# Mutating a nanobody against a ModE-family regulator

The starting nanobody lay across a mostly helical face of its target, a putative ModE-family transcriptional regulator from Desulfobacteraceae, using all three CDRs and some framework.

Target: MGNTHEKLRIKLWIECETGDSIFGEGQMRILETIQEQGSINAAAKTLKMGYRSMWGRLRKMEKRLGKPLLERHKGGAEGGHSDLTPEALEMIDKFKRLRLEIAEASETIFRQIYH

Starting nanobody: QVQLVESGGGLVQAGGSLRLSCAASGRTYRILYMGWFRQAPGKEREIVGAIKWSFGDTYYADSVRGRVTISRDYAQNTVYLQMNSLKPEDTAVYYCAAKDVRRRGSSLPPSLFDYWGQGTQVTVSS

A model of the two together, with the target as the first chain:
């Protein structure tokens, strides 16, 4: 290894032909947090985002993807909970596979070009 | 399926340092958290710390805060536990574990981790 340790960082997202983001790391973080926390409200608190802002992002994601991303379940006094749909989980799986493949390949390419 | 293999355990004197490694293989893109747990003889398995795999957010148990650092090499599917200022009380079997993105729940108890390594012994002599 050389005496200076440089590290390549990559941000990744998928766009439609109009240039609008369809899915990326930010959207993945939101969905993973909802699945972990069990509710949109709890996820919004964890991510320090307003509840209505979280809803707006979720609706925008669903519209751009043409797929439902959440299955909502009403709860009693504790409130409801939300699950990711199978489609949302598959999208996360595919995006994470893409990120991993790119990260692995980019290490090799980076070293070839920058030594 | 995700397989985890720990390495780096051993005997170290009090005040010393040790770095544990955990290599993940299989469907590693399913990992939400990678974490380190430990179990001393006669005690329950307890969290040492965890890292949210995709984004690098870390959590540390109070008993080790300030003395351990979790880091990861995302491209190599490897997580590290750097332990410093080791005490005899840190003697335990250390386990690497991973929480699947499909697993619900926000806390980090052992029951919410889906994949486990076989463990590596760390012994801190006085």
């Amino acid at each position: 290894m050389g005496n200076t340790h440089e590290k390549l960082r990559i941000k990744l997202w998928i766009e439609c032909e109009t240039g609008d983001s369809i899915f990326g790391e930010g959207q993945m973080r939101i969905l993973e947090t909802i699945q972990e926390q069990g509710s949109i409200n709890a996820a919004a608190k964890t991510l320090k985002m307003g509840y209505r802002s979280m809803w707006g992002r979720l609706r925008k994601m669903e519209k751009r993807l043409g797929k439902p991303l959440l299955e909502r379940h009403k709860g009693g006094a504790e409130g409801g909970h939300s699950d990711l749909t199978p489609e949302a989980l598959e999208m996360i799986d595919k995006f994470k596979r893409l990120r991993l493949e790119i990260a692995e390949a980019s290490e090799t390419i980076f070293r070839q070009i920058y030594h | 399926q995700v397989q985890l293999v720990e390495s780096g355990g051993g005997l170290v004197q009090a005040g010393g340092s040790l770095r544990l490694s955990c290599a993940a293989s299989g469907r590693t893109y399913r990992i939400l958290y990678m974490g380190w747990f430990r179990q001393a003889p006669g005690k329950e398995r307890e969290i040492v710390g965890a890292i949210k795999w995709s984004f690098g957010d870390t959590y540390y148990a109070d008993s080790v805060r300030g003395r351990v650092t979790i880091s990861r090499d995302y491209a190599q599917n490897t997580v590290y536990l750097q332990m410093n200022s080791l005490k005899p009380e840190d003697t335990a079997v250390y386990y690497c574990a991973a929480k699947d993105v499909r697993r619900r729940g926000s806390s980090l108890p052992p029951s919410l981790f889906d994949y486990w390594g076989q463990g590596t012994q760390v012994t801190v002599s006085s």

Numbering is sequential along each chain, not by an antibody scheme. CDR1 reached target E32, E36, D93 and K96, while CDR2 covered E25, M28 and R29. CDR3 ran past target Q35 and E36 to the H81/D83 loop, and the framework rested on L100 and A103. All structures and binding changes were computed predictions, not measurements.

## Variant 1

R30->A/L32->M/S54->G/G105->D altered residues that respectively salt-bridged target D93, lay against E32, and hydrogen-bonded to R99 and the E36 backbone. Predicted binding was greatly reduced. No reliable pose emerged, leaving the cause unresolved.

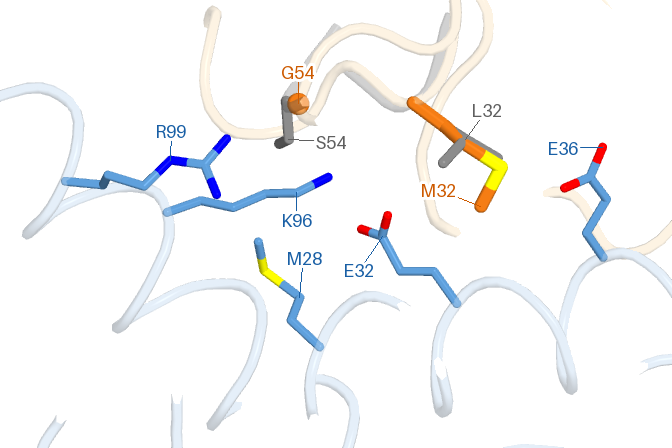
S54->G and L32->M near target E32, E36 and R99, with old side chains gray, new ones orange and target residues blue. In every panel, a dashed line is a polar contact in that particular model; a bond that most other predictions lack is treated as absent in the text.

## Variant 2

R102->F/S106->N changed CDR3, where R102 touched target Q35 and L89 and paired with D93, and S106 bonded to the E36 backbone. This was a poorer predicted binder. F102 kept only target L89, while N106 added packing against E36 and Q37. Losing the salt bridge, along with binder G105's backbone bond, probably outweighed that gain.

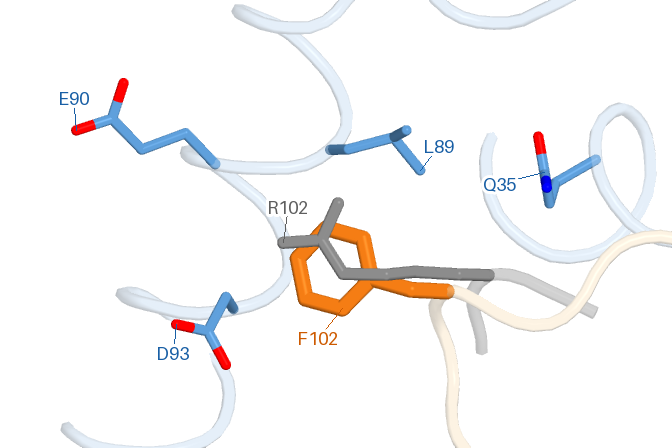
R102->F beside target Q35, L89 and D93.

## Variant 3

S54->T/F55->L replaced the serine bonded to target R99 and the ring covering E25, M28 and R29. Predicted binding dropped steeply, and the nanobody could not be confidently placed. This turn may tolerate neither branching nor loss of its ring, though either alone could be responsible.

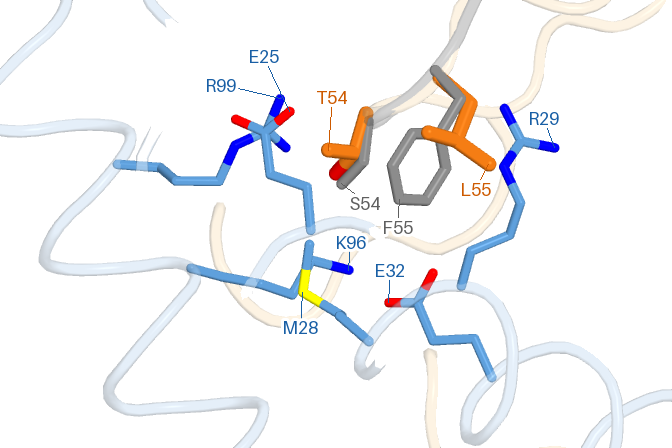
S54->T and F55->L, overlaid on the earlier pose, near target M28, R29 and R99.

## Variant 4

Y29->H/Y33->H/F55->W/G105->Y changed the tyrosine against target D93, K96 and R97, partners of E36, and the ring over M28. The result was a much poorer predicted binder. Without a dependable pose, contacts could not explain why.

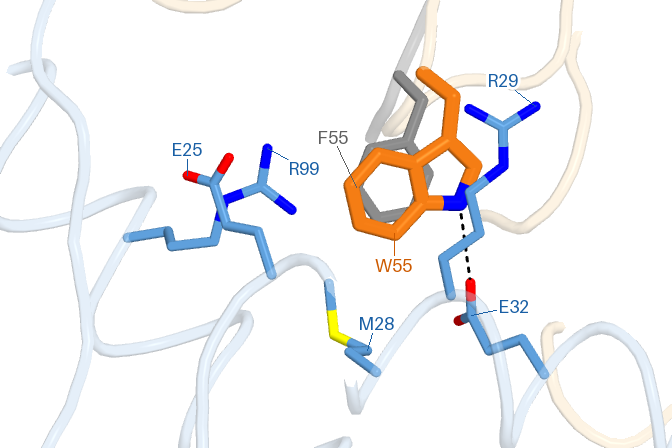
F55->W beside target E25, M28 and R29.

## Variant 5

Y29->F/F55->Y removed a hydroxyl from the ring against target K96 and added one to the ring over M28. Predicted binding was essentially unchanged, so the starting design remained the current lead. Both rings kept their packing. Y55 gained hydrogen bonds to target R29 and E32, perhaps offset by bonds lost to target K96 and R99.

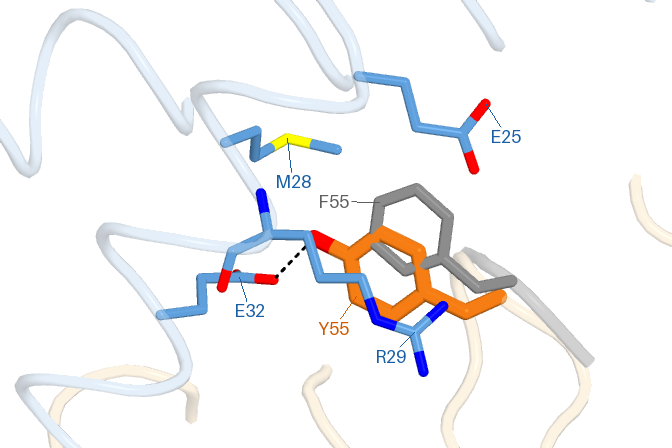
F55->Y near target M28, R29 and E32.

## Variant 6

In Y33->R/K52->Q, the old tyrosine had hydrogen-bonded to target E36, and the lysine had salt-bridged it while sitting near positively charged R29. Predicted binding improved, making this the current lead. Binder R33 and K99 now paired with target E36, and Q52 hydrogen-bonded to target E32. Together, the mutations probably placed positive charge more suitably around this acidic patch.

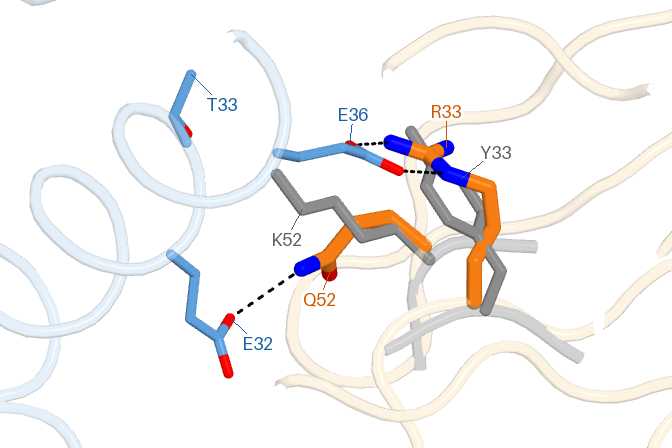
Y33->R and K52->Q beside target E32, T33 and E36.

## Variant 7

L32->G/S106->N replaced the leucine lying against target E32 and E36 and the serine contacting E36 and Q37. Predicted binding was sharply reduced, with no trustworthy pose. Glycine may have cost packing and loosened CDR1, although N106 had also appeared in the poorer variant 2.

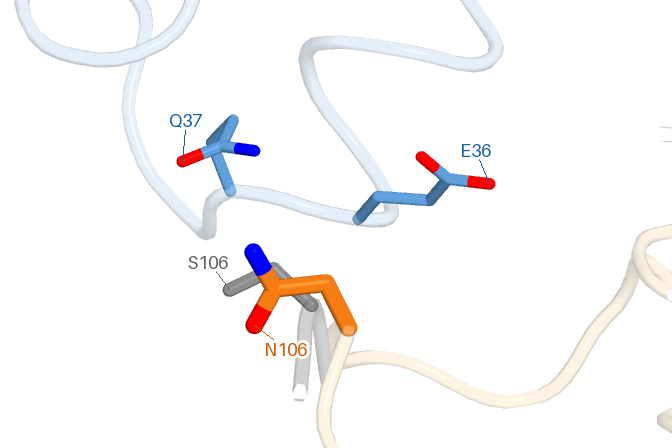
S106->N next to target E36 and Q37.

## Variant 8

D57->E/K99->R/V101->I/R102->Y involved, in order, salt bridges to target R29 and E36, packing against E32, and bonds to Q35 and D93. This better predicted binder became the current lead. Binder E57 and R99 preserved their salt bridges. I101 reached target I92 and K96, its backbone bonding to Q35, and Y102 settled against target L89. Added hydrophobic packing plausibly compensated for lost charge pairing with target D93.

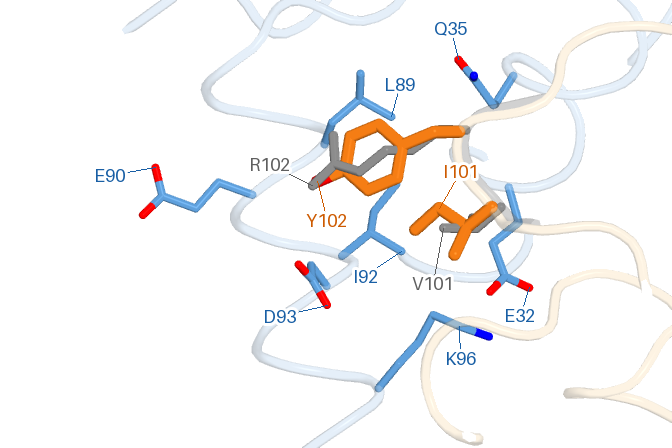
V101->I and R102->Y among target Q35, L89, I92 and K96.

## Variant 9

S54->T/E57->D added a methyl to the serine now bonded to target E32, K96 and R99, and shortened the acid paired with R29. Predicted binding fell heavily. D57 retained its salt bridge, but T54 kept only the bond to target K96. Since aspartate had served in earlier leads, threonine's branching was the likelier cause.

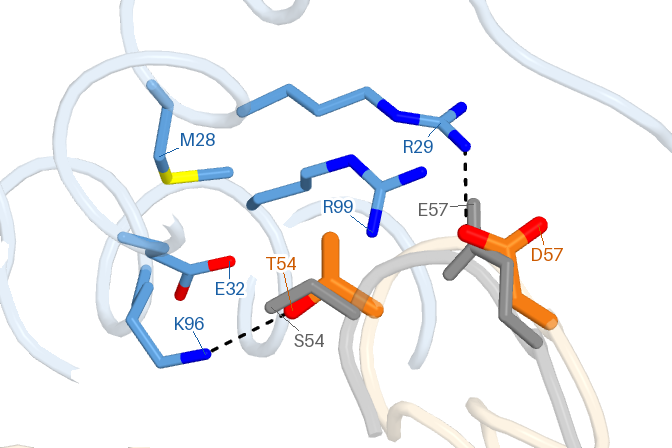
S54->T and E57->D near target R29, E32, K96 and R99.

## Variant 10

S54->R/G105->A enlarged that same serine and the glycine bonded to the target's E36 backbone. This gave a far poorer predicted binder with no settled pose. Either position may lack room for a larger residue.

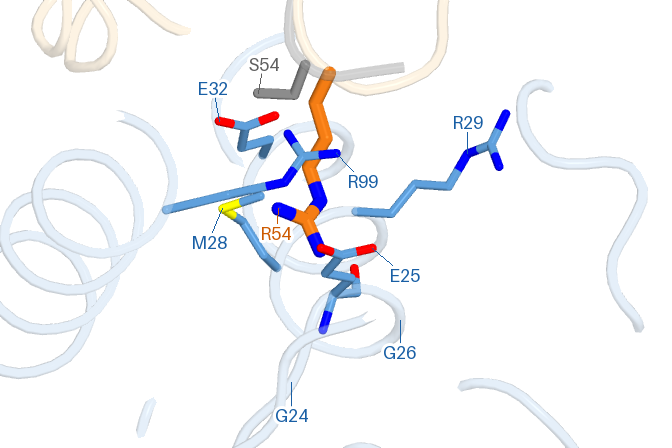
S54->R, overlaid on the earlier pose, near target E25, M28, E32 and R99.

## Variant 11

L32->F/S54->I/F55->Y/R104->K changed the leucine against target E32 and E36, the serine and ring of CDR2, and the arginine paired with target D83. Predicted binding was greatly reduced, and placement was uncertain. Y55 had been tolerated in variant 5, so suspicion fell more on the others, particularly I54.

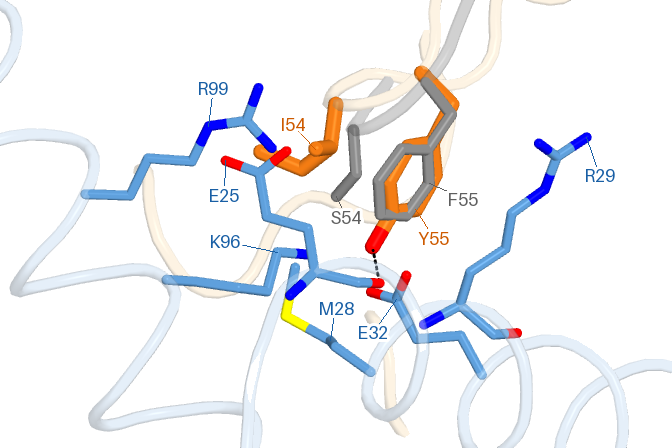
S54->I and F55->Y beside target M28, R29, E32 and K96.

## Variant 12

R30->F/Y102->I replaced an arginine that now only grazed target D93 and K96, and the ring against L89. Predicted binding was reduced. Neither new side chain made much contact, although binder I101 picked up target L89. Isoleucine at 102 may have lacked the reach of tyrosine.

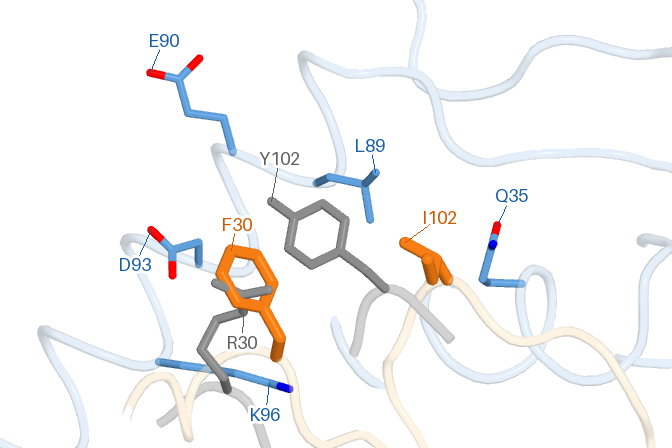
R30->F and Y102->I near target Q35, L89 and D93.

## Variant 13

Q52->R/F55->Y altered the glutamine bonded to target E32 and the ring over E25, M28 and R29. It was a much poorer predicted binder. R52 bonded to target T33 and E36 but approached the like-charged R29. Y55 gained target E32, while binder S54's hydrogen bonds rearranged, losing E32 and K96. Repulsion and a disturbed serine could both have contributed.

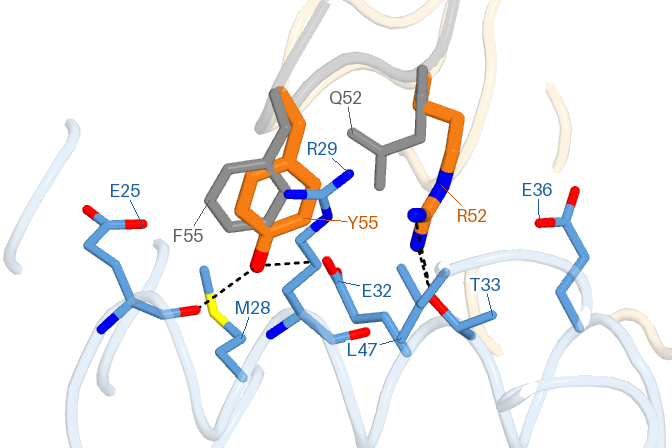
Q52->R and F55->Y among target R29, E32, T33 and E36.

## Variant 14

T28->V/R30->A/S54->W/E57->A changed residues brushing target L100 and D93, the hydrogen-bonding serine, and the partner of target R29. Predicted binding suffered badly, and no convincing pose remained. A bulky tryptophan and removal of the acid were plausible causes, neither isolated.

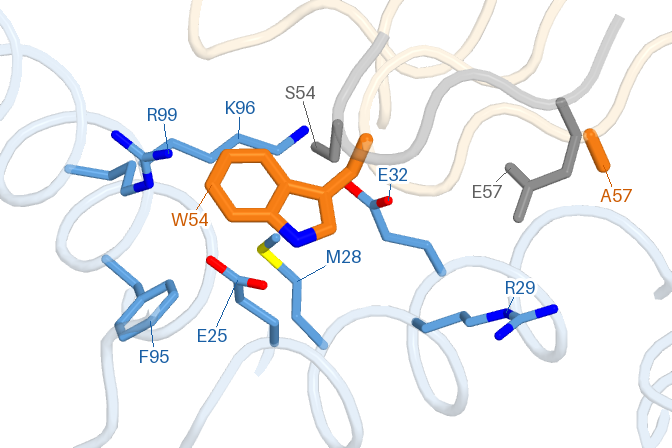
S54->W and E57->A near target R29, E32, K96 and R99.

## Variant 15

D100->S/P109->G replaced CDR3 residues with no persistent target contact. Predicted binding improved, and this became the current lead. Neither new residue engaged the target, but binder R30 regained its salt bridge to target D93, while binder L32 and N77 lost target E32 and E104, respectively. The effect was presumably indirect, perhaps through loop shape or reduced negative charge.

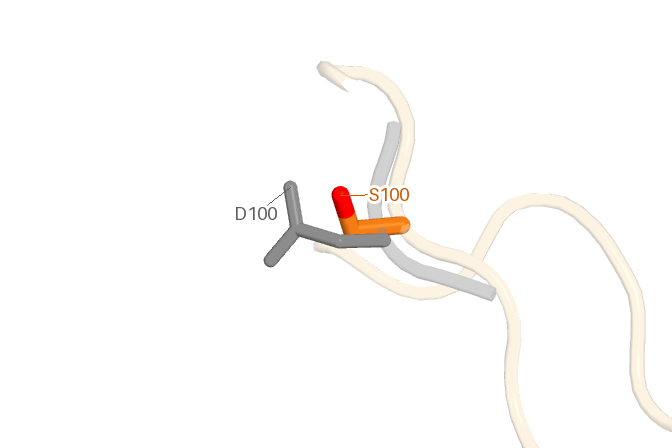
D100->S, with no target residue close enough to draw.

## What the target wants

Variant 15 was the best overall and a far better predicted binder than the start, carrying Y33->R/K52->Q/D57->E/K99->R/D100->S/V101->I/R102->Y/P109->G.

Final nanobody: QVQLVESGGGLVQAGGSLRLSCAASGRTYRILRMGWFRQAPGKEREIVGAIQWSFGETYYADSVRGRVTISRDYAQNTVYLQMNSLKPEDTAVYYCAARSIYRRGSSLGPSLFDYWGQGTQVTVSS

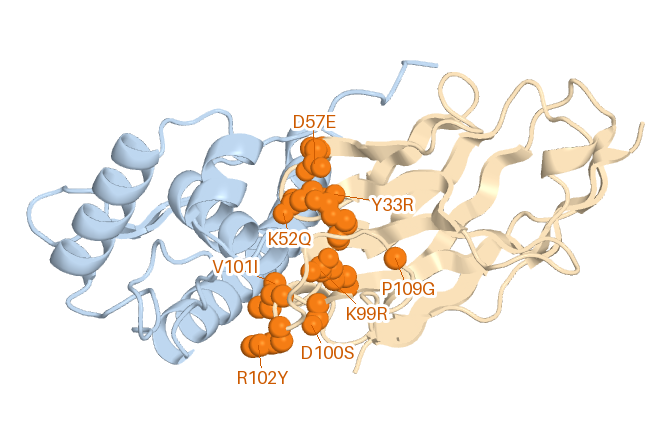
The final complex, with the target pale blue, the binder pale orange and mutated side chains as orange spheres.

The predictions favored carefully placed charge: arginines at binder 33 and 99 facing target E36, neutral glutamine at 52 facing target E32, and an acid at 57 facing target R29. Binder R30 and R104 paired with target D93 and D83.

They also favored packing from aromatic rings at binder 29 and 55, with I101 and Y102 against target I92 and L89. Framework Y74 and A75, never mutated, rested around target A103.

Small residues were preferred at binder 54, 105 and 106, where backbone atoms bonded to the target. Every variant that replaced binder S54, G105 or L32 was a far poorer predicted binder, so the predictions argue against changing those, and against positive charge at 52. Because mutations always came in groups, each single-position preference remains an inference.